A site made of β-strands offers a binder little to wrap around. The one studied here, on an OsmC family peroxiredoxin from Entomomonas, also mixes acidic and basic side chains with nonpolar ones, so a binder had to cover hydrophobic surface without stranding the neighbouring charges. All structures and binding changes described here were computed by a model, and none was measured.

Target sequence: MKRLARTEWVGSLDEGVSVITTDSQVLNEATHSYSARYQENTPNQTSPEELIAAAHSDCYSSMFKIVFEKENYDVQNLKTCVEVTIDDETHDVIGSDISVVAKIPNISKEKFISLATLAKDICPVTRLLKIPVSLDCELIE

Starting nanobody: QVQLQESGGGLVQPGGSLRLSCAASGTTSGGYRAGWYRQAPGKERELVASIFGNVFTAYAESVEGRFTISRDNVKNTLYLQMNSLKPEDTAMYYCRDRRHDSWGQGTQVTVSS

Here is the predicted structure of the unmutated complex.
Amino acid sequence: MKRLARTEWVGSLDEGVSVITTDSQVLNEATHSYSARYQENTPNQTSPEELIAAAHSDCYSSMFKIVFEKENYDVQNLKTCVEVTIDDETHDVIGSDISVVAKIPNISKEKFISLATLAKDICPVTRLLKIPVSLDCELIE
Amino acid sequence: QVQLQESGGGLVQPGGSLRLSCAASGTTSGGYRAGWYRQAPGKERELVASIFGNVFTAYAESVEGRFTISRDNVKNTLYLQMNSLKPEDTAMYYCRDRRHDSWGQGTQVTVSS
Repeated sequence: MKRLARTEWVGSLDEGVSVITTDSQVLNEATHSYSARYQENTPNQTSPEELIAAAHSDCYSSMFKIVFEKENYDVQNLKTCVEVTIDDETHDVIGSDISVVAKIPNISKEKFISLATLAKDICPVTRLLKIPVSLDCELIE
Repeated sequence: QVQLQESGGGLVQPGGSLRLSCAASGTTSGGYRAGWYRQAPGKERELVASIFGNVFTAYAESVEGRFTISRDNVKNTLYLQMNSLKPEDTAMYYCRDRRHDSWGQGTQVTVSS
């Protein structure tokens, strides 16, 4: 099984733009520019680092569901967020930090933390990354 | 280390509103993962609202639609807007910064006639 994406760059580094399209067209000419890449607030533009955060958050959510449901827990209201950190001087990606909040009836905090941590460790995107990965997980009622 | 200071609590009538603030000091970066918790007498502390980054929020079912969590990253301040307050909302309210695993000292909210 294969997944395809392409990027087209138009113009110079500083004044041009790139557009990102996936084969599914869920991304369809999604915009990225180098001039905005390292700015804090760039609405309507994405970046390689944002796309990594998106992929990691979705992969973790899937593994979370799998791990908890195999143990017969009812996962309600699962929300996952990932922060990918860029070093301001080097522009290196230096971390991916997972935060999750979930409503799961009849689970102990110890079991919740254990399974949430397992989901992080077996997540294919976590295993792909060569940077530190952390997890913050909380139950909500 | 980061120090958190809650403010904005007080006595309010049912149906009223309050806005809690949580100011962070000792660091210049806002917490990526932050939340408001409450503890009523004789009960365990519970998560009321959580925010991840700028846009992802989660709410306890008992407050959804009435409470709004928000953050000002420039001021390093976390907010909880509480509308349509009920006597059941009476509790000590705490903010937490999960990045530093830090808690504030709390601010009392009392909803009574």

Residues are numbered sequentially along each chain, with no antibody numbering scheme. Every replacement was made in the nanobody, on the best design so far.

## Trial 1

Tyr32Trp in CDR1, with Arg98Gln in CDR3, left predicted affinity about the same, and neither was kept. Tyrosine had hydrogen-bonded to the target's backbone at Val82 and Glu83, whereas tryptophan only lay against Glu83 and Asp97. Glutamine exchanged salt bridges to the target's Asp136 and Glu138 for a hydrogen bond to Asp136. The binder's Arg33 picked up Glu138, perhaps compensating.

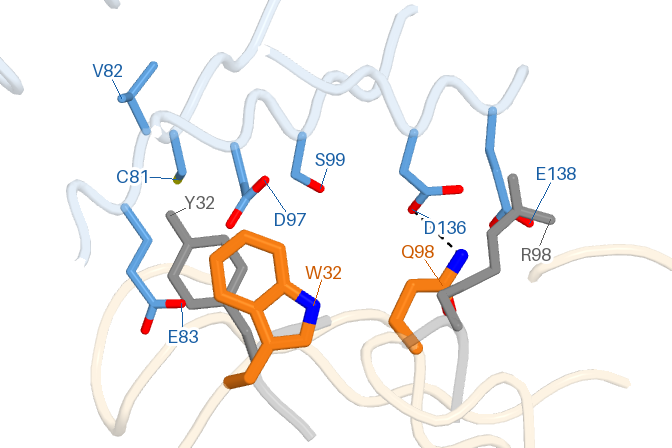
Tyr32Trp and Arg98Gln near the target's Glu83, Asp136 and Glu138, with old side chains gray, new ones orange and target residues blue. Only one of the repeated predictions is pictured each time, with dashes for its possible hydrogen bonds; the text follows the consensus of the predictions, so the two can differ.

## Trial 2

Arg98Lys alone made no appreciable difference to the calculation and was set aside. Lysine preserved the salt bridge to the target's Glu138 but lost Asp136, while the binder's Arg33 paired with Glu83. Arginine's broader contact thus appeared dispensable.

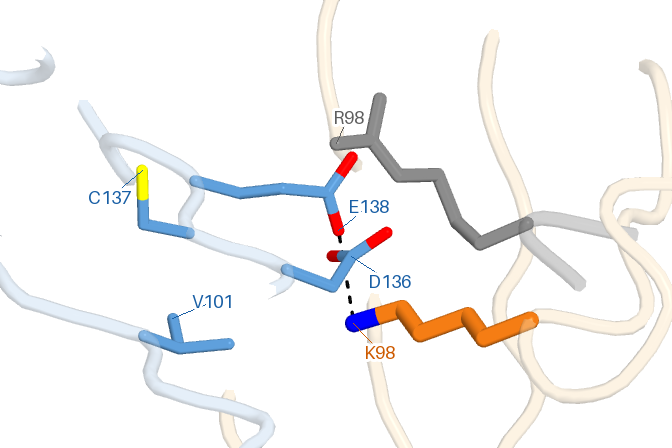
Arg98Lys beside the target's Asp136 and Glu138.

## Trial 3

Arg99Lys, in CDR3, was expected neither to help nor to hurt. Lysine formed a salt bridge with the target's Glu83 where arginine had had no stable partner, but this brought no evident benefit, and the starting design stood.

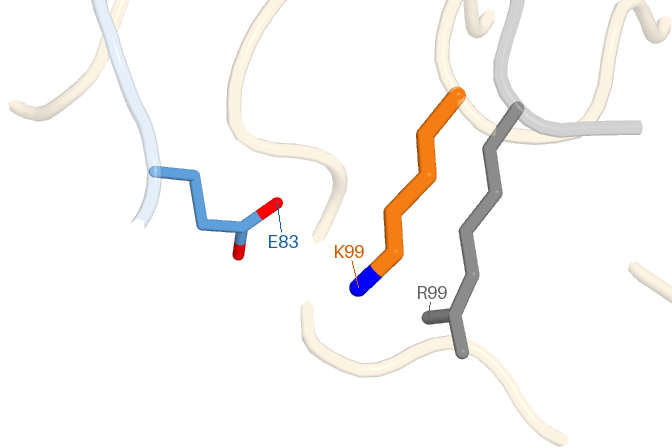
Arg99Lys and the target's Glu83.

## Trial 4

With Tyr59Trp in CDR2, the nanobody was less likely to bind, by the model. Tyrosine had only grazed the target's Ile140, and the variant could not be placed reliably. The larger ring may have fitted poorly, although no contacts were available to show this.

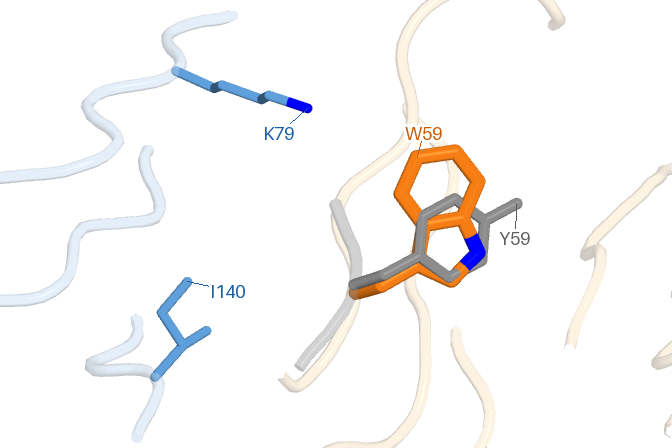
Tyr59Trp near the target's Lys79 and Ile140.

## Trial 5

Phe52Leu, also in CDR2, was disfavored by the calculation. Phenylalanine had covered the target's Cys81, Ser99 and Val101; with leucine, the binding arrangement became uncertain. A flat ring probably suited this surface better than a smaller, branched side chain.

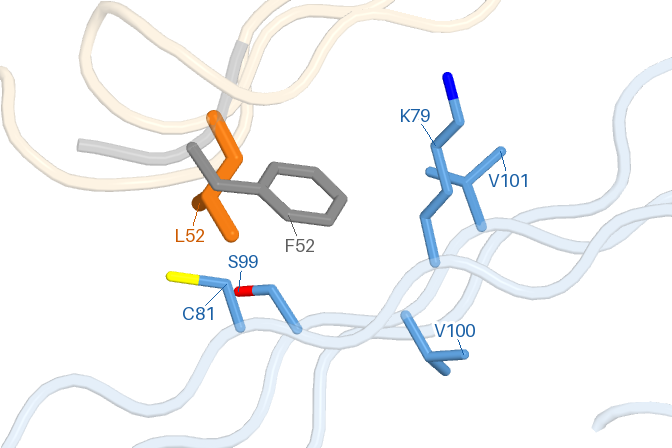
Phe52Leu beside the target's Cys81, Ser99 and Val101.

## Trial 6

Tyr32His, Val55Asp, Arg98Lys and Arg99Lys together were expected to enhance affinity, and all were carried forward. His32 hydrogen-bonded to the target's Glu83 and Lys98 rested against Asp136, while Asp55, in CDR2, and Lys99 made no lasting contact. The binder's Arg33 took over the salt bridge to the target's Glu138 from Arg96, and Phe56 met the target's Lys79. Each lysine had been neutral alone, but the gain could not be assigned to any one replacement.

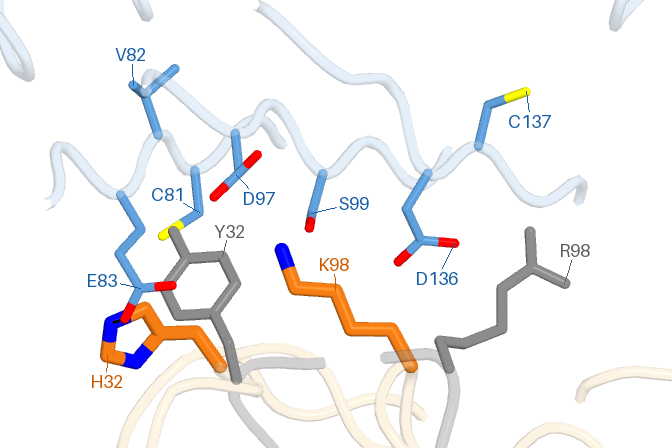
Arg98Lys and Tyr32His near the target's Glu83 and Asp136.

## Trial 7

Ser29Asp, in CDR1, raised predicted affinity and was retained. Neither side chain held a contact with the target. The binder's Arg33, however, left the target's Asp136 and Glu138 to lie against Cys81, pair with Glu83 and hydrogen-bond to Ser99. The benefit may therefore have been indirect, through the conformation of the loop.

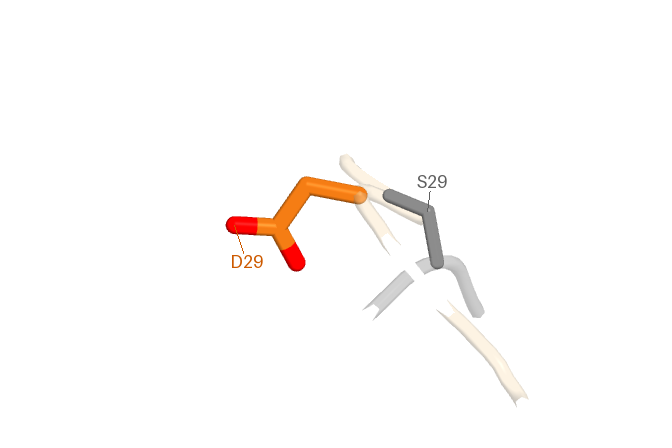
Ser29Asp, with no target residue close enough to be drawn.

## Trial 8

Arg33Phe with Tyr59Phe made binding far less likely, by the model. Phe33 reached the target's Val101 but could supply neither the salt bridge to Glu83 nor the hydrogen bond to Ser99, and the binder's Lys98 lost its pairing with Glu138. Phe59 skimmed the target's Ile140 as tyrosine had. Removing the arginine was the likelier cause, although it was not tested alone.

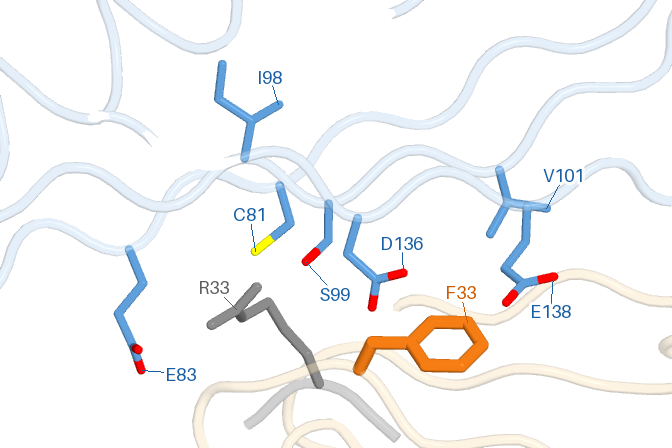
Arg33Phe among the target's Glu83, Ser99 and Val101.

## Trial 9

Arg33Asn, Ser50Leu, Phe52Ser and Thr57Ser were strongly disfavored by the calculation as a set, and no dependable complex emerged. Ser50 had been marginally in contact with the target's Val101, and Thr57 had bonded through its backbone to Lys79. Shortening both Arg33 and Phe52 plausibly uncovered the target's Cys81 and Ser99, but the individual effects could not be separated.

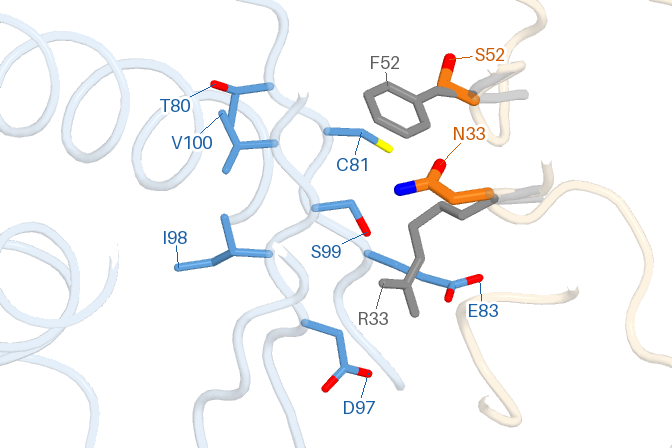
Phe52Ser and Arg33Asn near the target's Cys81, Glu83 and Ser99, with the variant laid onto the earlier design's pose.

## Trial 10

Predicted affinity hardly moved with Gly31Phe, His32Tyr, Lys98Arg and Lys99Arg, which were not adopted. Phe31 found no partner, and Tyr32, like histidine, only brushed the target's Glu83. Arg98 paired with the target's Asp136 in place of Glu138 and bonded to the backbone at Val100 and Asp136, while Arg99 paired with Glu83. These added polar contacts yielded no net gain.

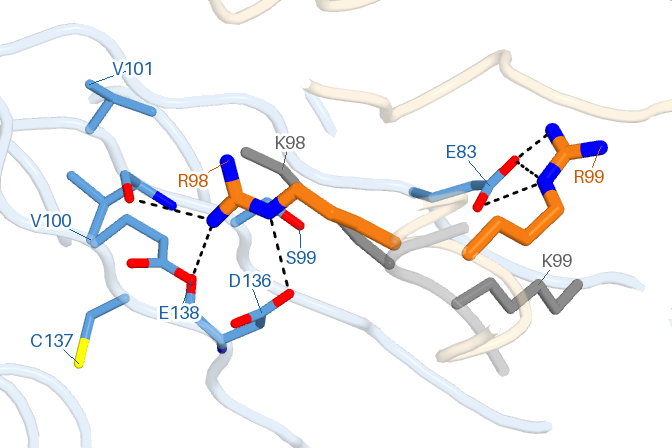
Lys98Arg and Lys99Arg near the target's Glu83, Asp136 and Glu138.

## Trial 11

Phe52Trp with Lys98Arg left the nanobody about as likely to bind, by the model, and the best design so far was unchanged. Tryptophan spanned the target's Lys79, Cys81, Ser99 and Val101 and hydrogen-bonded to Ser99, suggesting room for a larger ring. Arg98 lacked lysine's salt bridge to the target's Glu138, and the binder's Arg33 switched from Glu83 to Asp136.

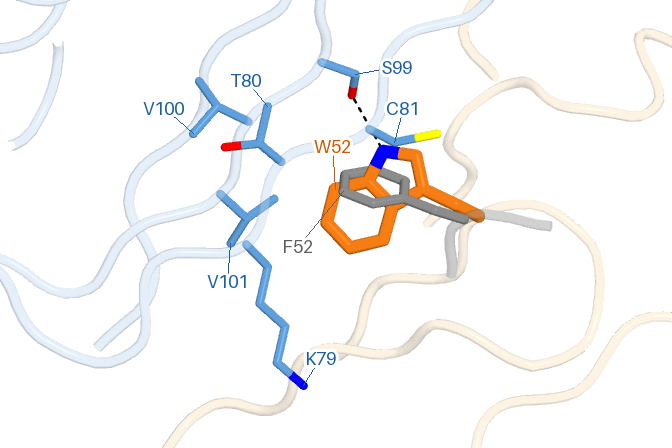
Phe52Trp over the target's Lys79, Cys81, Ser99 and Val101.

## Trial 12

The calculation favored Lys99Arg with His100Tyr, both in CDR3, and the pair was carried forward. Lysine had only approached the target's Glu83 and Thr85, whereas arginine formed a salt bridge with the first and a hydrogen bond with the second, as its forked guanidinium group allows. Position 100 had no persistent contact before or after. Since arginine at 99 had shown no advantage in earlier trials, tyrosine may have contributed indirectly.

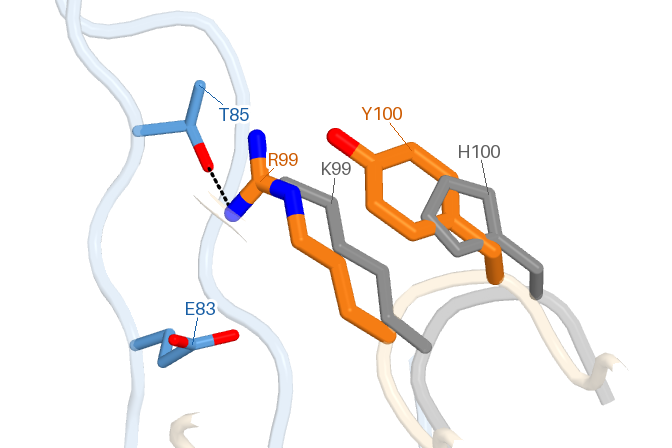
Lys99Arg and His100Tyr with the target's Glu83 and Thr85.

## Trial 13

Thr57Asp with Arg96Ile was expected to reduce affinity sharply. Asp57 maintained the backbone hydrogen bond to the target's Lys79. Isoleucine, at the base of CDR3, lost arginine's salt bridges to the target's Asp136 and Glu138, and the binder's Arg33 abandoned Glu83 for Asp136. Withdrawing a positive charge from this acidic pair was the more plausible cause, though it was not isolated.

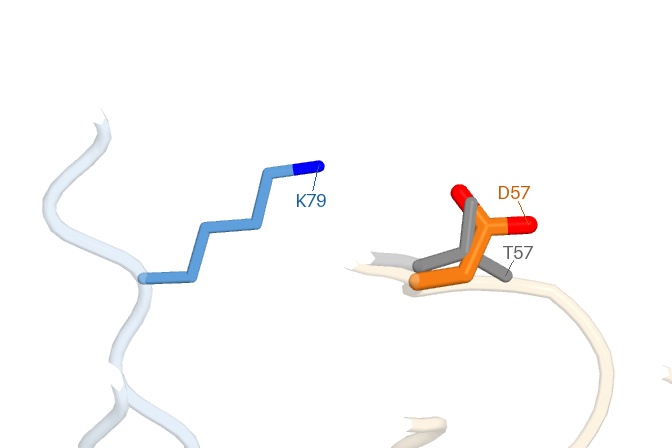
Thr57Asp beside the target's Lys79.

## Trial 14

Predicted affinity was much lower with Ala58Pro and Arg99Lys. Proline, in CDR2, pressed more closely than alanine against the target's Lys79 and Val101, while lysine gave up the bonds to Glu83 and Thr85. The binder's Glu44 also lost its salt bridge to the target's Lys109. Lysine had been tolerated before, so proline may have strained the backbone beside the binder's Thr57.

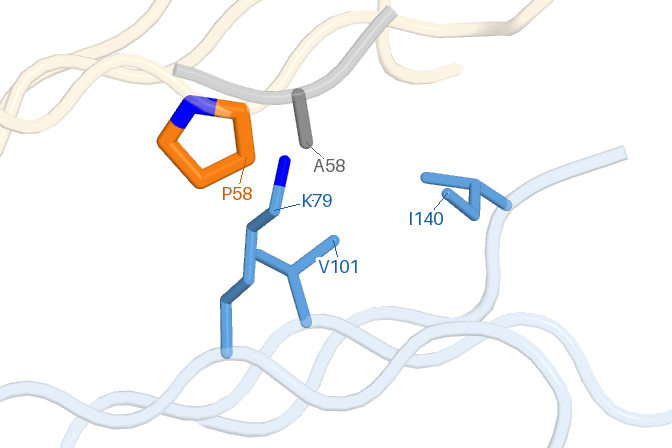
Ala58Pro near the target's Lys79, Val101 and Ile140.

## Trial 15

Phe52Tyr alone was expected to hurt considerably. The ring stayed on the target's Cys81 and Ser99 but left Lys79 and Thr80, and the binder's framework Leu47 came away from Val101 and Ile140. Bulk alone seemed an unlikely explanation, since tryptophan had been accommodated. More probably, the hydroxyl at the ring's tip found no suitable partner and disturbed the fit.

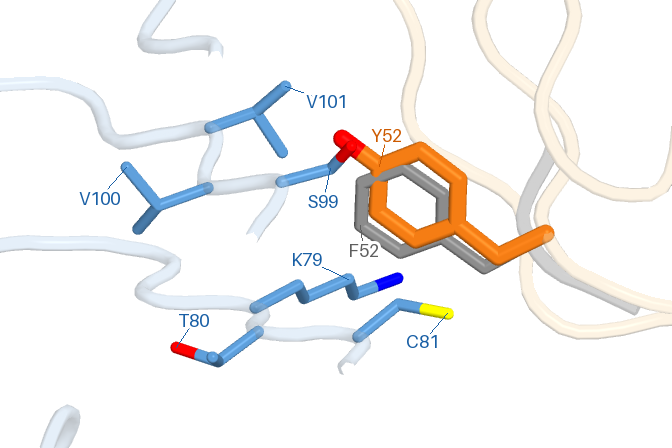
Phe52Tyr among the target's Lys79, Thr80, Cys81 and Ser99.

## Trial 16

The combination of Arg33Asn and Phe56Trp lowered predicted affinity. Asparagine, short and neutral, lost the bonds to the target's Glu83 and Ser99 and scarcely reached Cys81. Tryptophan, in CDR2, extended its contact from the target's Lys79 to Thr80, apparently too little to compensate.

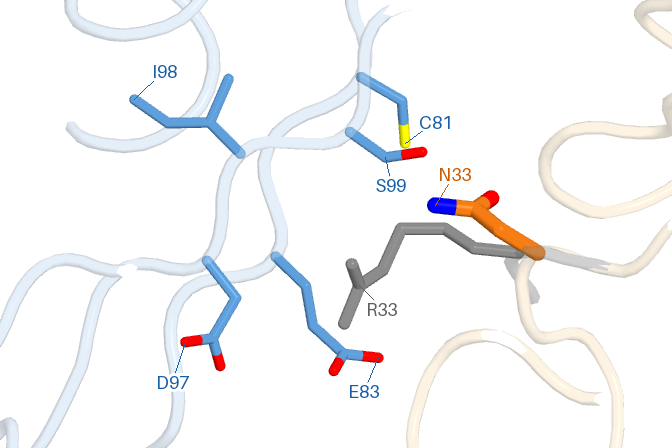
Arg33Asn near the target's Cys81, Glu83 and Ser99.

## Trial 17

Ala58Tyr with Lys98His was heavily disfavored by the calculation. Tyrosine lay against the target's Lys79, Val101 and Ile140, but the nanobody shifted and its Arg33 moved from Glu83 to Asp136 and Glu138. Histidine traded the salt bridge to the target's Glu138 for a hydrogen bond to Asp136. Glutamine had been tolerated at 98, so crowding at 58 was the likelier explanation.

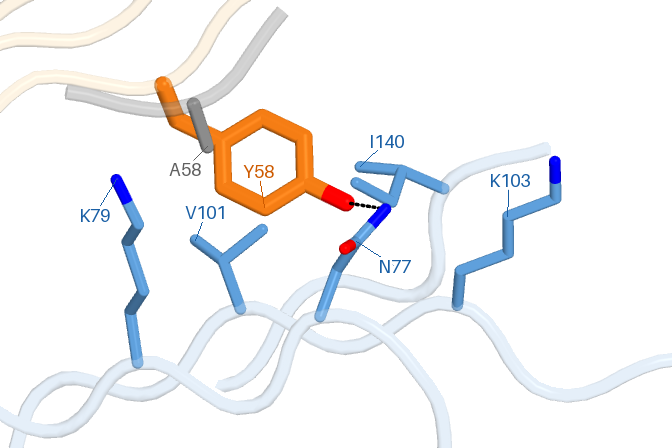
Ala58Tyr beside the target's Lys79, Val101 and Ile140.

## The resulting design

The best design overall came from trial 12 and carried Ser29Asp, Tyr32His, Val55Asp, Arg98Lys and His100Tyr, with position 99 restored to arginine. Its interface was modelled with confidence, and its predicted affinity was far higher than that of the starting nanobody.

Final sequence: QVQLQESGGGLVQPGGSLRLSCAASGTTDGGHRAGWYRQAPGKERELVASIFGNDFTAYAESVEGRFTISRDNVKNTLYLQMNSLKPEDTAMYYCRDKRYDSWGQGTQVTVSS

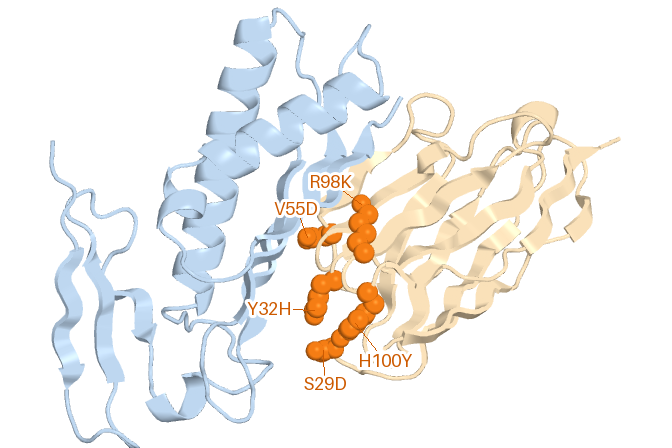
The whole final complex, with the target pale blue, the binder pale orange and side chains that differ from the start as orange spheres.

## What the predictions favored

The predictions favored long, positively charged side chains facing the target's acids: Arg33 and Arg99 at Glu83, and Arg96, supported by Lys98, at Asp136 and Glu138. Every variant lacking Arg33 or Arg96 fared worse, though always alongside other replacements. Positions 98 and 99 were more forgiving.

Over the target's Cys81 and Ser99, the model preferred phenylalanine at 52, tolerated tryptophan in the one combination tried, and disfavored leucine and tyrosine. The binder's Phe56 and the backbone of Thr57 held the target's Lys79. Further contacts came from positions never varied: the binder's Tyr37 met Glu138, Leu47 covered Val101 and Ile140, and Glu44 and Glu61 paired with Lys109 and Lys103.

The calculations also argued for keeping alanine at 58, where proline and tyrosine added contact only in much poorer designs, and for avoiding tryptophan at 59. They favored leaving these core contacts intact while varying peripheral loop positions, as with the aspartate at 29.